The target was an HxlR family transcriptional regulator from Bacillales.

Target sequence: MDNKPDHCRVATTMEMIIGKWKIAIMLNLVHYGTMRFSELQHVMPGVTQKVLTSHLRDLEQEGIVERVVYPQVPPKVEYSMTEYGKSLQTILEMMHDWGEAHIQRKTQMLFSKGTDNQKDKNN

Starting minibinder: SFFARIESPESEAEALQEILDRGEVLLRVLARSAEDGSGRVSREELEAFRALLREMFHAEVARRRAQ

The predicted pose of the binder on its target:
């Protein structure tokens, strides 16, 4: 039986955000602008092609991301935030900045345990 | 910048409300990654997320005023 509901705002919200590749996609598109599939994959270590493809499709269907194909050889495919997607920019940036500050403070408290290659939340 | 618009208590309240409204949209978009794909968000999840957004918003406003 659950003795204590998880009402800690930080822990619950971090679980909703952590592991959400959609947030990482949106943040990269906000920050870098228009990107190709391979460029997104490069800045998101650990994401598989299957997962990235699925999330880009979902975000396109939601009207958050647009996909543009340029007629050239070979065809160039680019992704960017729509105007609707850009309306989420402030929230995405706030969550990113808050998450980094929280993680940095926690890492410094646990300094002796840190490893330099295990930061996969915002790589 | 979004926060540069805040010049009064009234514009601060309006900016906060915009953050809360857009936060609900974001939360539902993220929930559609769930297995059932329904976009369901419990009342508790929404309230926890809104509370966090309020804290983030006020922290950011305070940070900018200190600069």
């Amino acid at each position: 039986m659950d003795n204590k509901p998880d009402h800690c705002r930080v822990a619950t919200t971090m679980e909703m955000i952590i592991g959400k590749w959609k947030i990482a996609i949106m943040l990269n598109l906000v920050h870098y602008g228009t990107m190709r599939f391979s460029e997104l994959q490069h800045v998101m270590p650990g994401v598989t092609q299957k997962v990235l493809t699925s999330h880009l499709r979902d975000l396109e269907q939601e009207g958050i991301v647009e996909r543009v194909v340029y007629p050239q050889v070979p065809p160039k495919v680019e992704y960017s935030m729509t105007e609707y997607g850009k309306s989420l920019q402030t929230i995405l940036e706030m969550m990113h900045d808050w998450g980094e500050a929280h993680i940095q403070r926690k890492t410094q408290m646990l300094f002796s345990k840190g490893t330099d290659n295990q930061k996969d939340k915002n790589n | 910048s979004f926060f540069a618009r805040i010049e009064s208590p009234e514009s601060e309240a309006e900016a906060l409300q915009e953050i809360l409204d857009r936060g609900e949209v974001l939360l539902r978009v993220l929930a559609r990654s769930a297995e059932d794909g329904s976009g369901r968000v419990s009342r508790e999840e929404l309230e926890a997320f809104r509370a966090l957004l309020r804290e983030m918003f006020h922290a950011e406003v305070a940070r900018r005023r200190a600069q």

All structures were computed, and every statement about binding is a prediction drawn from scoring a modelled interface, with nothing measured.

The first candidate, with binder edits L30Y and L52R, scored far below the starting design. L30 had rested against target I23 and L52 against target W98, and the edited binder could not be placed reliably. A bulky phenol or a charge may have suited these nonpolar contacts poorly. The starting design remained the running best.

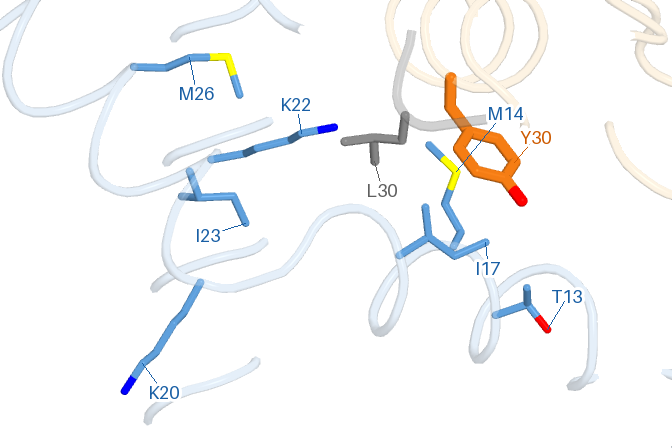
Binder edit L30Y near target I17, K22 and I23, with the old side chain in gray, the new one in orange and target residues in blue. Each close-up shows one of several predicted models, with close polar atoms joined by dashes; a bond that most other predictions lack is treated as absent in the text.

F3L with R22F was predicted to weaken binding greatly. Binder F3 had lain against target T90, while R22 had hydrogen-bonded to target S87, including its backbone. Phenylalanine cannot form those side-chain bonds, a plausible cost, although the uncertain model could not separate this from the loss of the F3 ring.

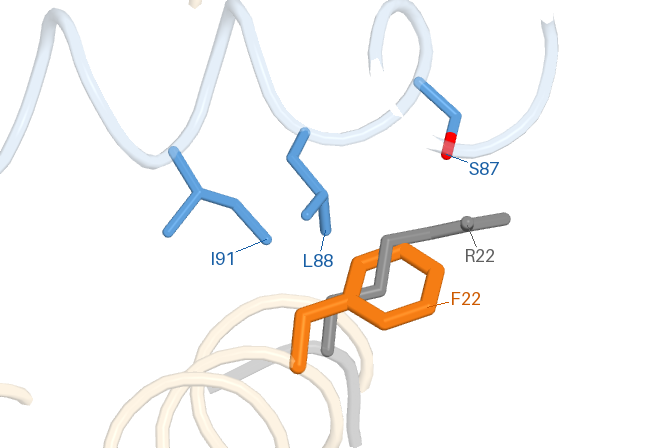
Binder edit R22F beside target S87, L88 and I91.

With G23F and E55D, the modelled interface deteriorated sharply. Binder G23 had only grazed target I91, as E55 had target W98, and no dependable pose emerged afterward. A large ring in place of glycine may have crowded the first helix against the target.

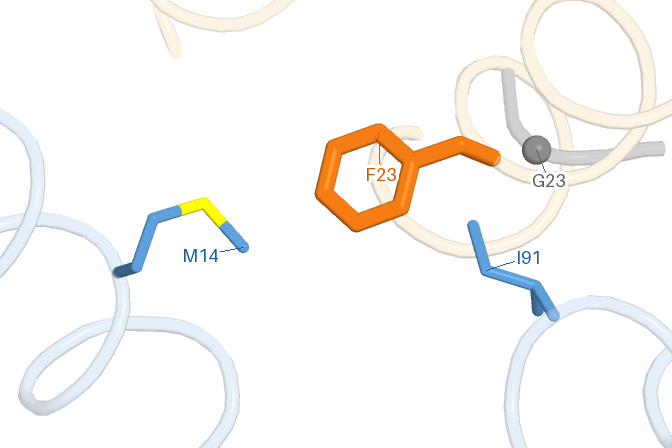
Binder edit G23F with target M14 and I91.

The candidate combining I19V, L30V and L53R was predicted to destabilize the complex severely. Binder I19 had contacted target T90, I91 and M94, L30 had met target I23, and L53 had brushed target I91 and M94. The new contacts were unresolved, but shortening two hydrophobic side chains and adding a charge near nonpolar ones could each have hurt.

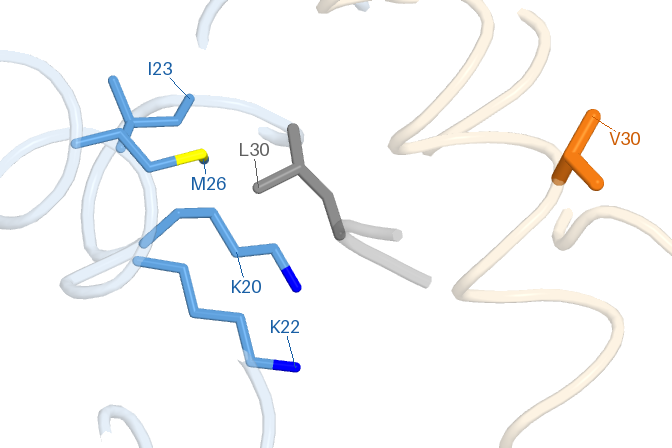
Binder edit L30V, laid onto the earlier design's pose, near target K20, K22, I23 and M26.

I19V, L27Y and E45Q together scored below the running best. Binder V19 kept target M94 but lost T90 and I91. Y27 leaned on target I17, where leucine had only skimmed M16, and Q45 gave up the glutamate's contact with target M16. Elsewhere, binder F3 left target T90, and R22 gained target I91 but lost its bond to the S87 backbone. The losses apparently outweighed the gains.

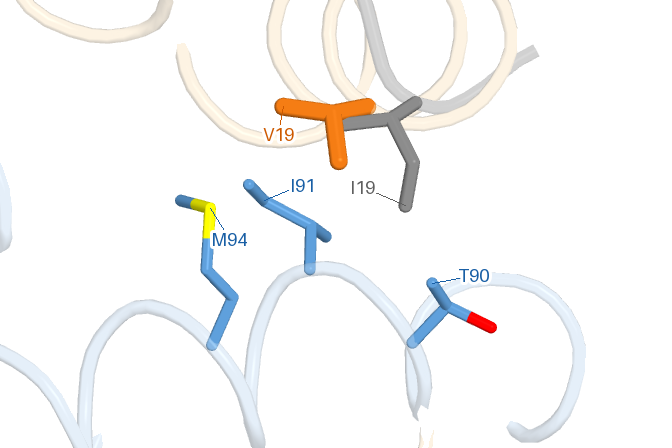
Binder edit I19V facing target T90, I91 and M94.

Pairing F49S with L52F was predicted to weaken binding by a wide margin. Binder F49 had covered target T13 and M95, with L52 nearby on target W98. Serine would remove most of the nonpolar surface at position 49, and a ring one turn away seemingly did not replace it. The model offered no trustworthy arrangement to check this against.

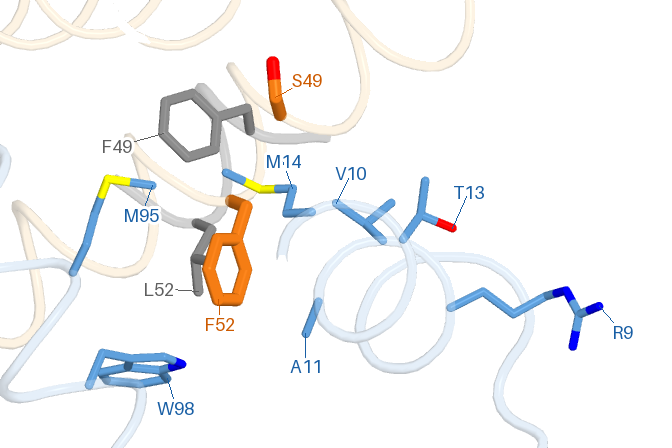
Binder edits L52F and F49S near target T13, M14, M95 and W98.

L52M, E55G and F57W made the modelled interface deteriorate markedly. Binder L52 had pressed on target W98, whereas E55 and F57 had made only glancing contact with target W98 and M94, respectively. The new placement was uncertain. Glycine may have loosened the second helix, or the other two side chains may have fitted badly.

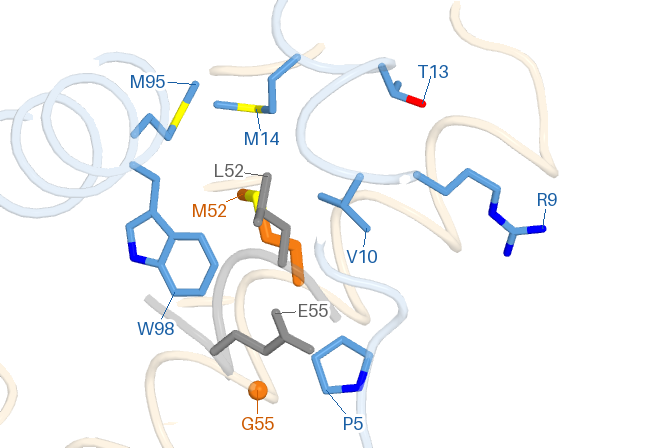
Binder edits L52M and E55G with target V10, M14 and W98.

A candidate carrying L26I, L30P and A51N scored far below the running best. Binder L26 had nestled among target M26, L92 and M95, and L30 against target I23, while A51 had no consistent partner. No reliable pose was found. Proline lacks the backbone hydrogen that a helix needs, so distortion of the first helix was a likely contributor.

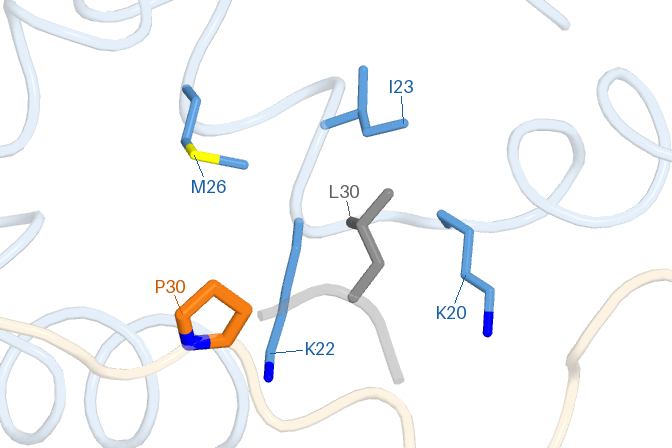
Binder edit L30P, superimposed on the earlier design's pose, beside target K20, K22, I23 and M26.

E7T with I19F left predicted binding about unchanged. Binder position 7 had no lasting target contact in either form. F19 retained target I91 and M94, but both it and F3 lost target T90. New contacts from binder V25 to target Y84 and binder E60 to target M94 may have compensated. Neither edit was kept.

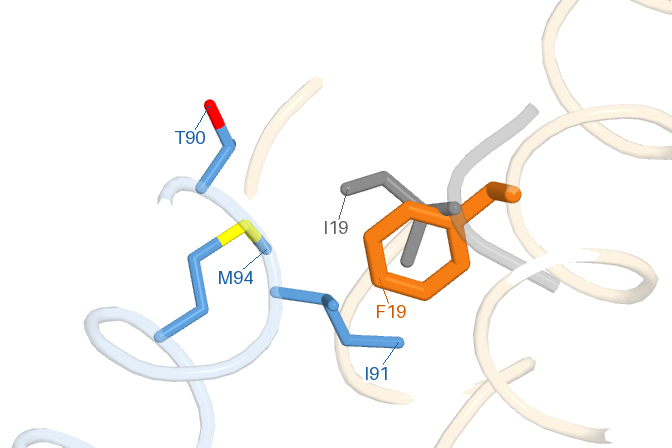
Binder edit I19F alongside target T90, I91 and M94.

F2P, E45F and M56A were predicted to destabilize the complex greatly. Binder F2 had touched target T90, E45 had met target M16, and M56 had spanned target M94, M95 and W98. Alanine probably could not fill the methionine's space, though three edits and an unresolved pose left the cause open.

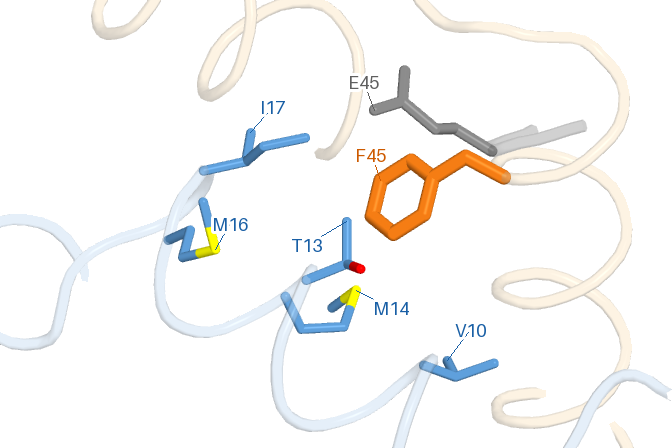
Binder edit E45F near target T13, M16 and I17.

After L26F and A48N, the modelled interface deteriorated severely. Binder L26 had fitted among target M26, L92 and M95, while A48 had just reached target R9 and T13. The new contacts could not be established. A rigid ring may have been too large for the leucine's site, and asparagine is also less suited to a helix than alanine.

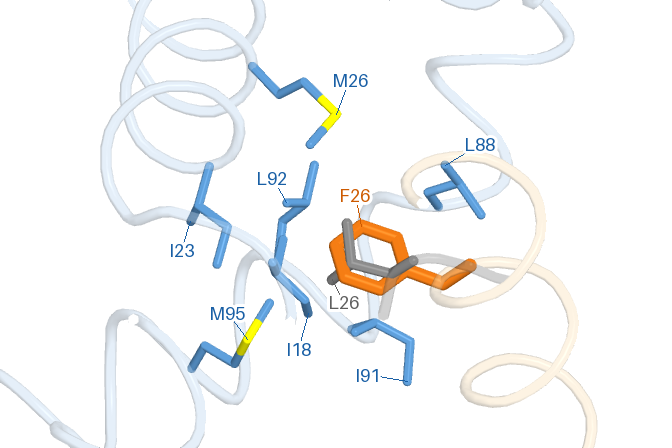
Binder edit L26F among target I23, M26, L92 and M95.

The S33L and F57Y candidate scored far below the running best. Binder S33 had lightly touched target K22 and H55, and F57 had grazed target M94. These marginal contacts did not explain so large a drop, and the edited binder had no credible placement.

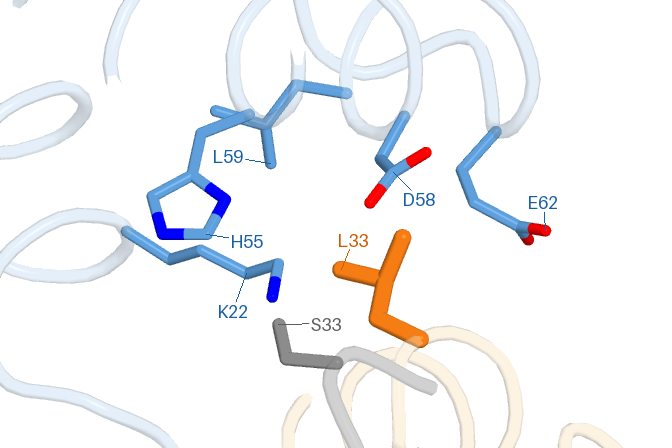
Binder edit S33L with target K22, H55, D58 and E62.

Combining F49I with F57Y was predicted to weaken binding sharply. The binder's F49 ring had lain across target T13 and M95, with F57 at the edge of target M94, and the new pose was unreliable. Isoleucine may have lacked the ring's reach, but F57Y, shared with the previous candidate, was also suspect.

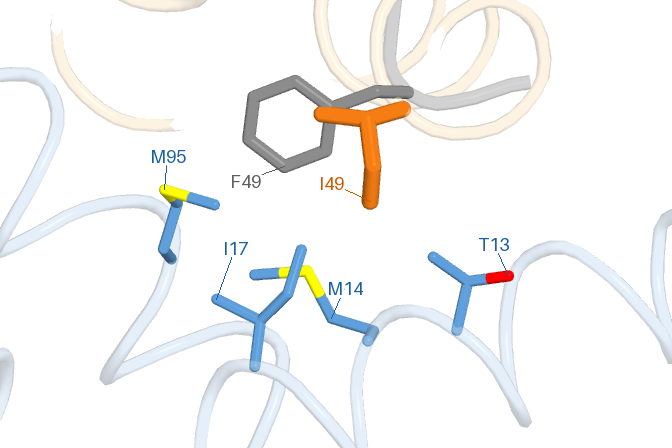
Binder edit F49I beside target T13, M14, I17 and M95.

S11T, A34D and L53V were predicted to strengthen binding greatly. Binder V53 settled against target I91, which leucine had only brushed. Binder L26 gained target I23 and L52 gained target V10, although R22 lost its bond to the target S87 backbone. Position 11 still had no steady partner, and D34 brought a like charge near target D58. The smaller valine may have let the helices seat more closely, but no candidate isolated it. All three edits were carried into the new running best.

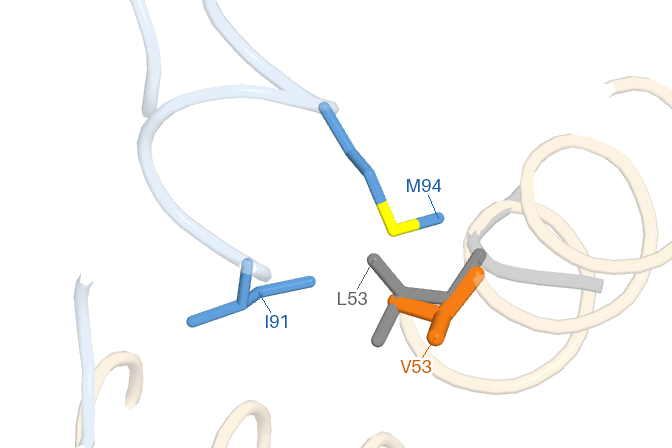
Binder edit L53V next to target I91 and M94.

Adding I19L and E55M gave a candidate that scored about level with the new running best. Binder L19 preserved contact with target T90, I91 and M94, and M55 lay against target W98, where glutamate had only skimmed target H7. That gain was perhaps offset as binder F3, L27 and A48 lost target T90, I17 and V10, respectively. The edits were dropped.

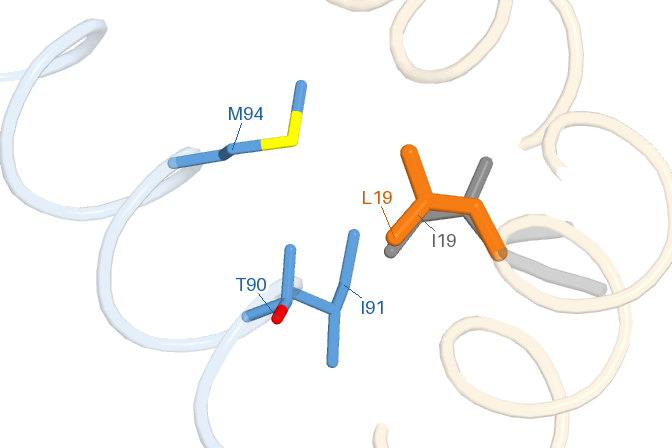
Binder edit I19L with target T90, I91 and M94.

With L30I and D36N, the modelled interface improved. In the running best, binder L30 had contacted target I17, K20, K22 and I23, of which I30 kept only K20 and I23. Loop position 36 made no stable target contact before or after. The contacts therefore did not explain the gain, which might have reflected isoleucine's shape or the removal of a negative charge. Both edits were kept.

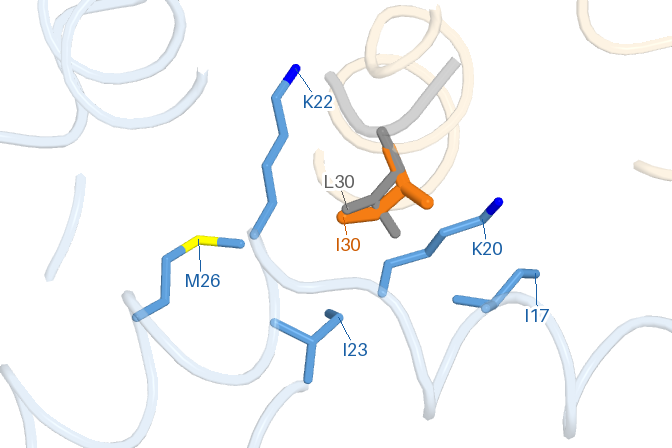
Binder edit L30I near target I17, K20, K22 and I23.

The overall best design carried S11T, L30I, A34D, D36N and L53V, and scored far above the start with a confidently predicted interface.

Final sequence: SFFARIESPETEAEALQEILDRGEVLLRVIARSDENGSGRVSREELEAFRALVREMFHAEVARRRAQ

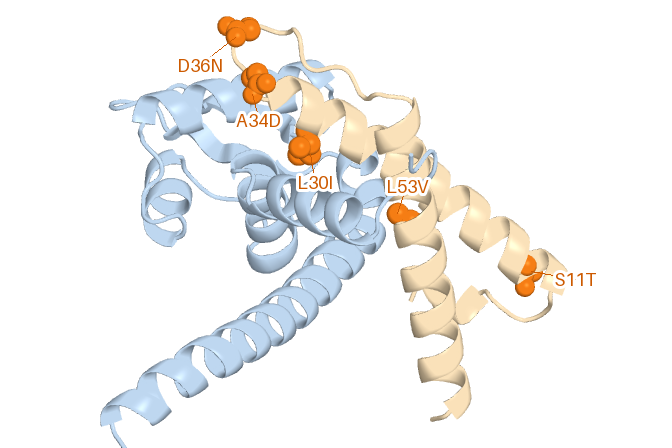
The whole final complex, with the target in pale blue, the binder in pale orange and side chains that differ from the start as orange spheres.

The predictions favored a hydrophobic face built from two binder helices. On the first, L26 lay among target I23, M26, I91, L92 and M95, with I30 against target K20 and I23. On the second, F49, L52 and M56 together covered target V10, M14, M94, M95 and W98, and a compact V53 met target I91. Two binder arginines supplied polar contacts, R22 through a hydrogen bond to target S87 and R32 through a salt bridge to target E62. Binder position 19 appeared to accept isoleucine, leucine or phenylalanine, whereas valine occurred only in lower-scoring candidates.

The predictions disfavored candidates with aromatic rings at binder positions 22, 23, 26 or 30, arginine at 52 or 53, smaller side chains at 49 or 56, a replacement for F57, or a new proline or glycine within a helix. Because every candidate combined edits, these preferences for individual positions remained inferences.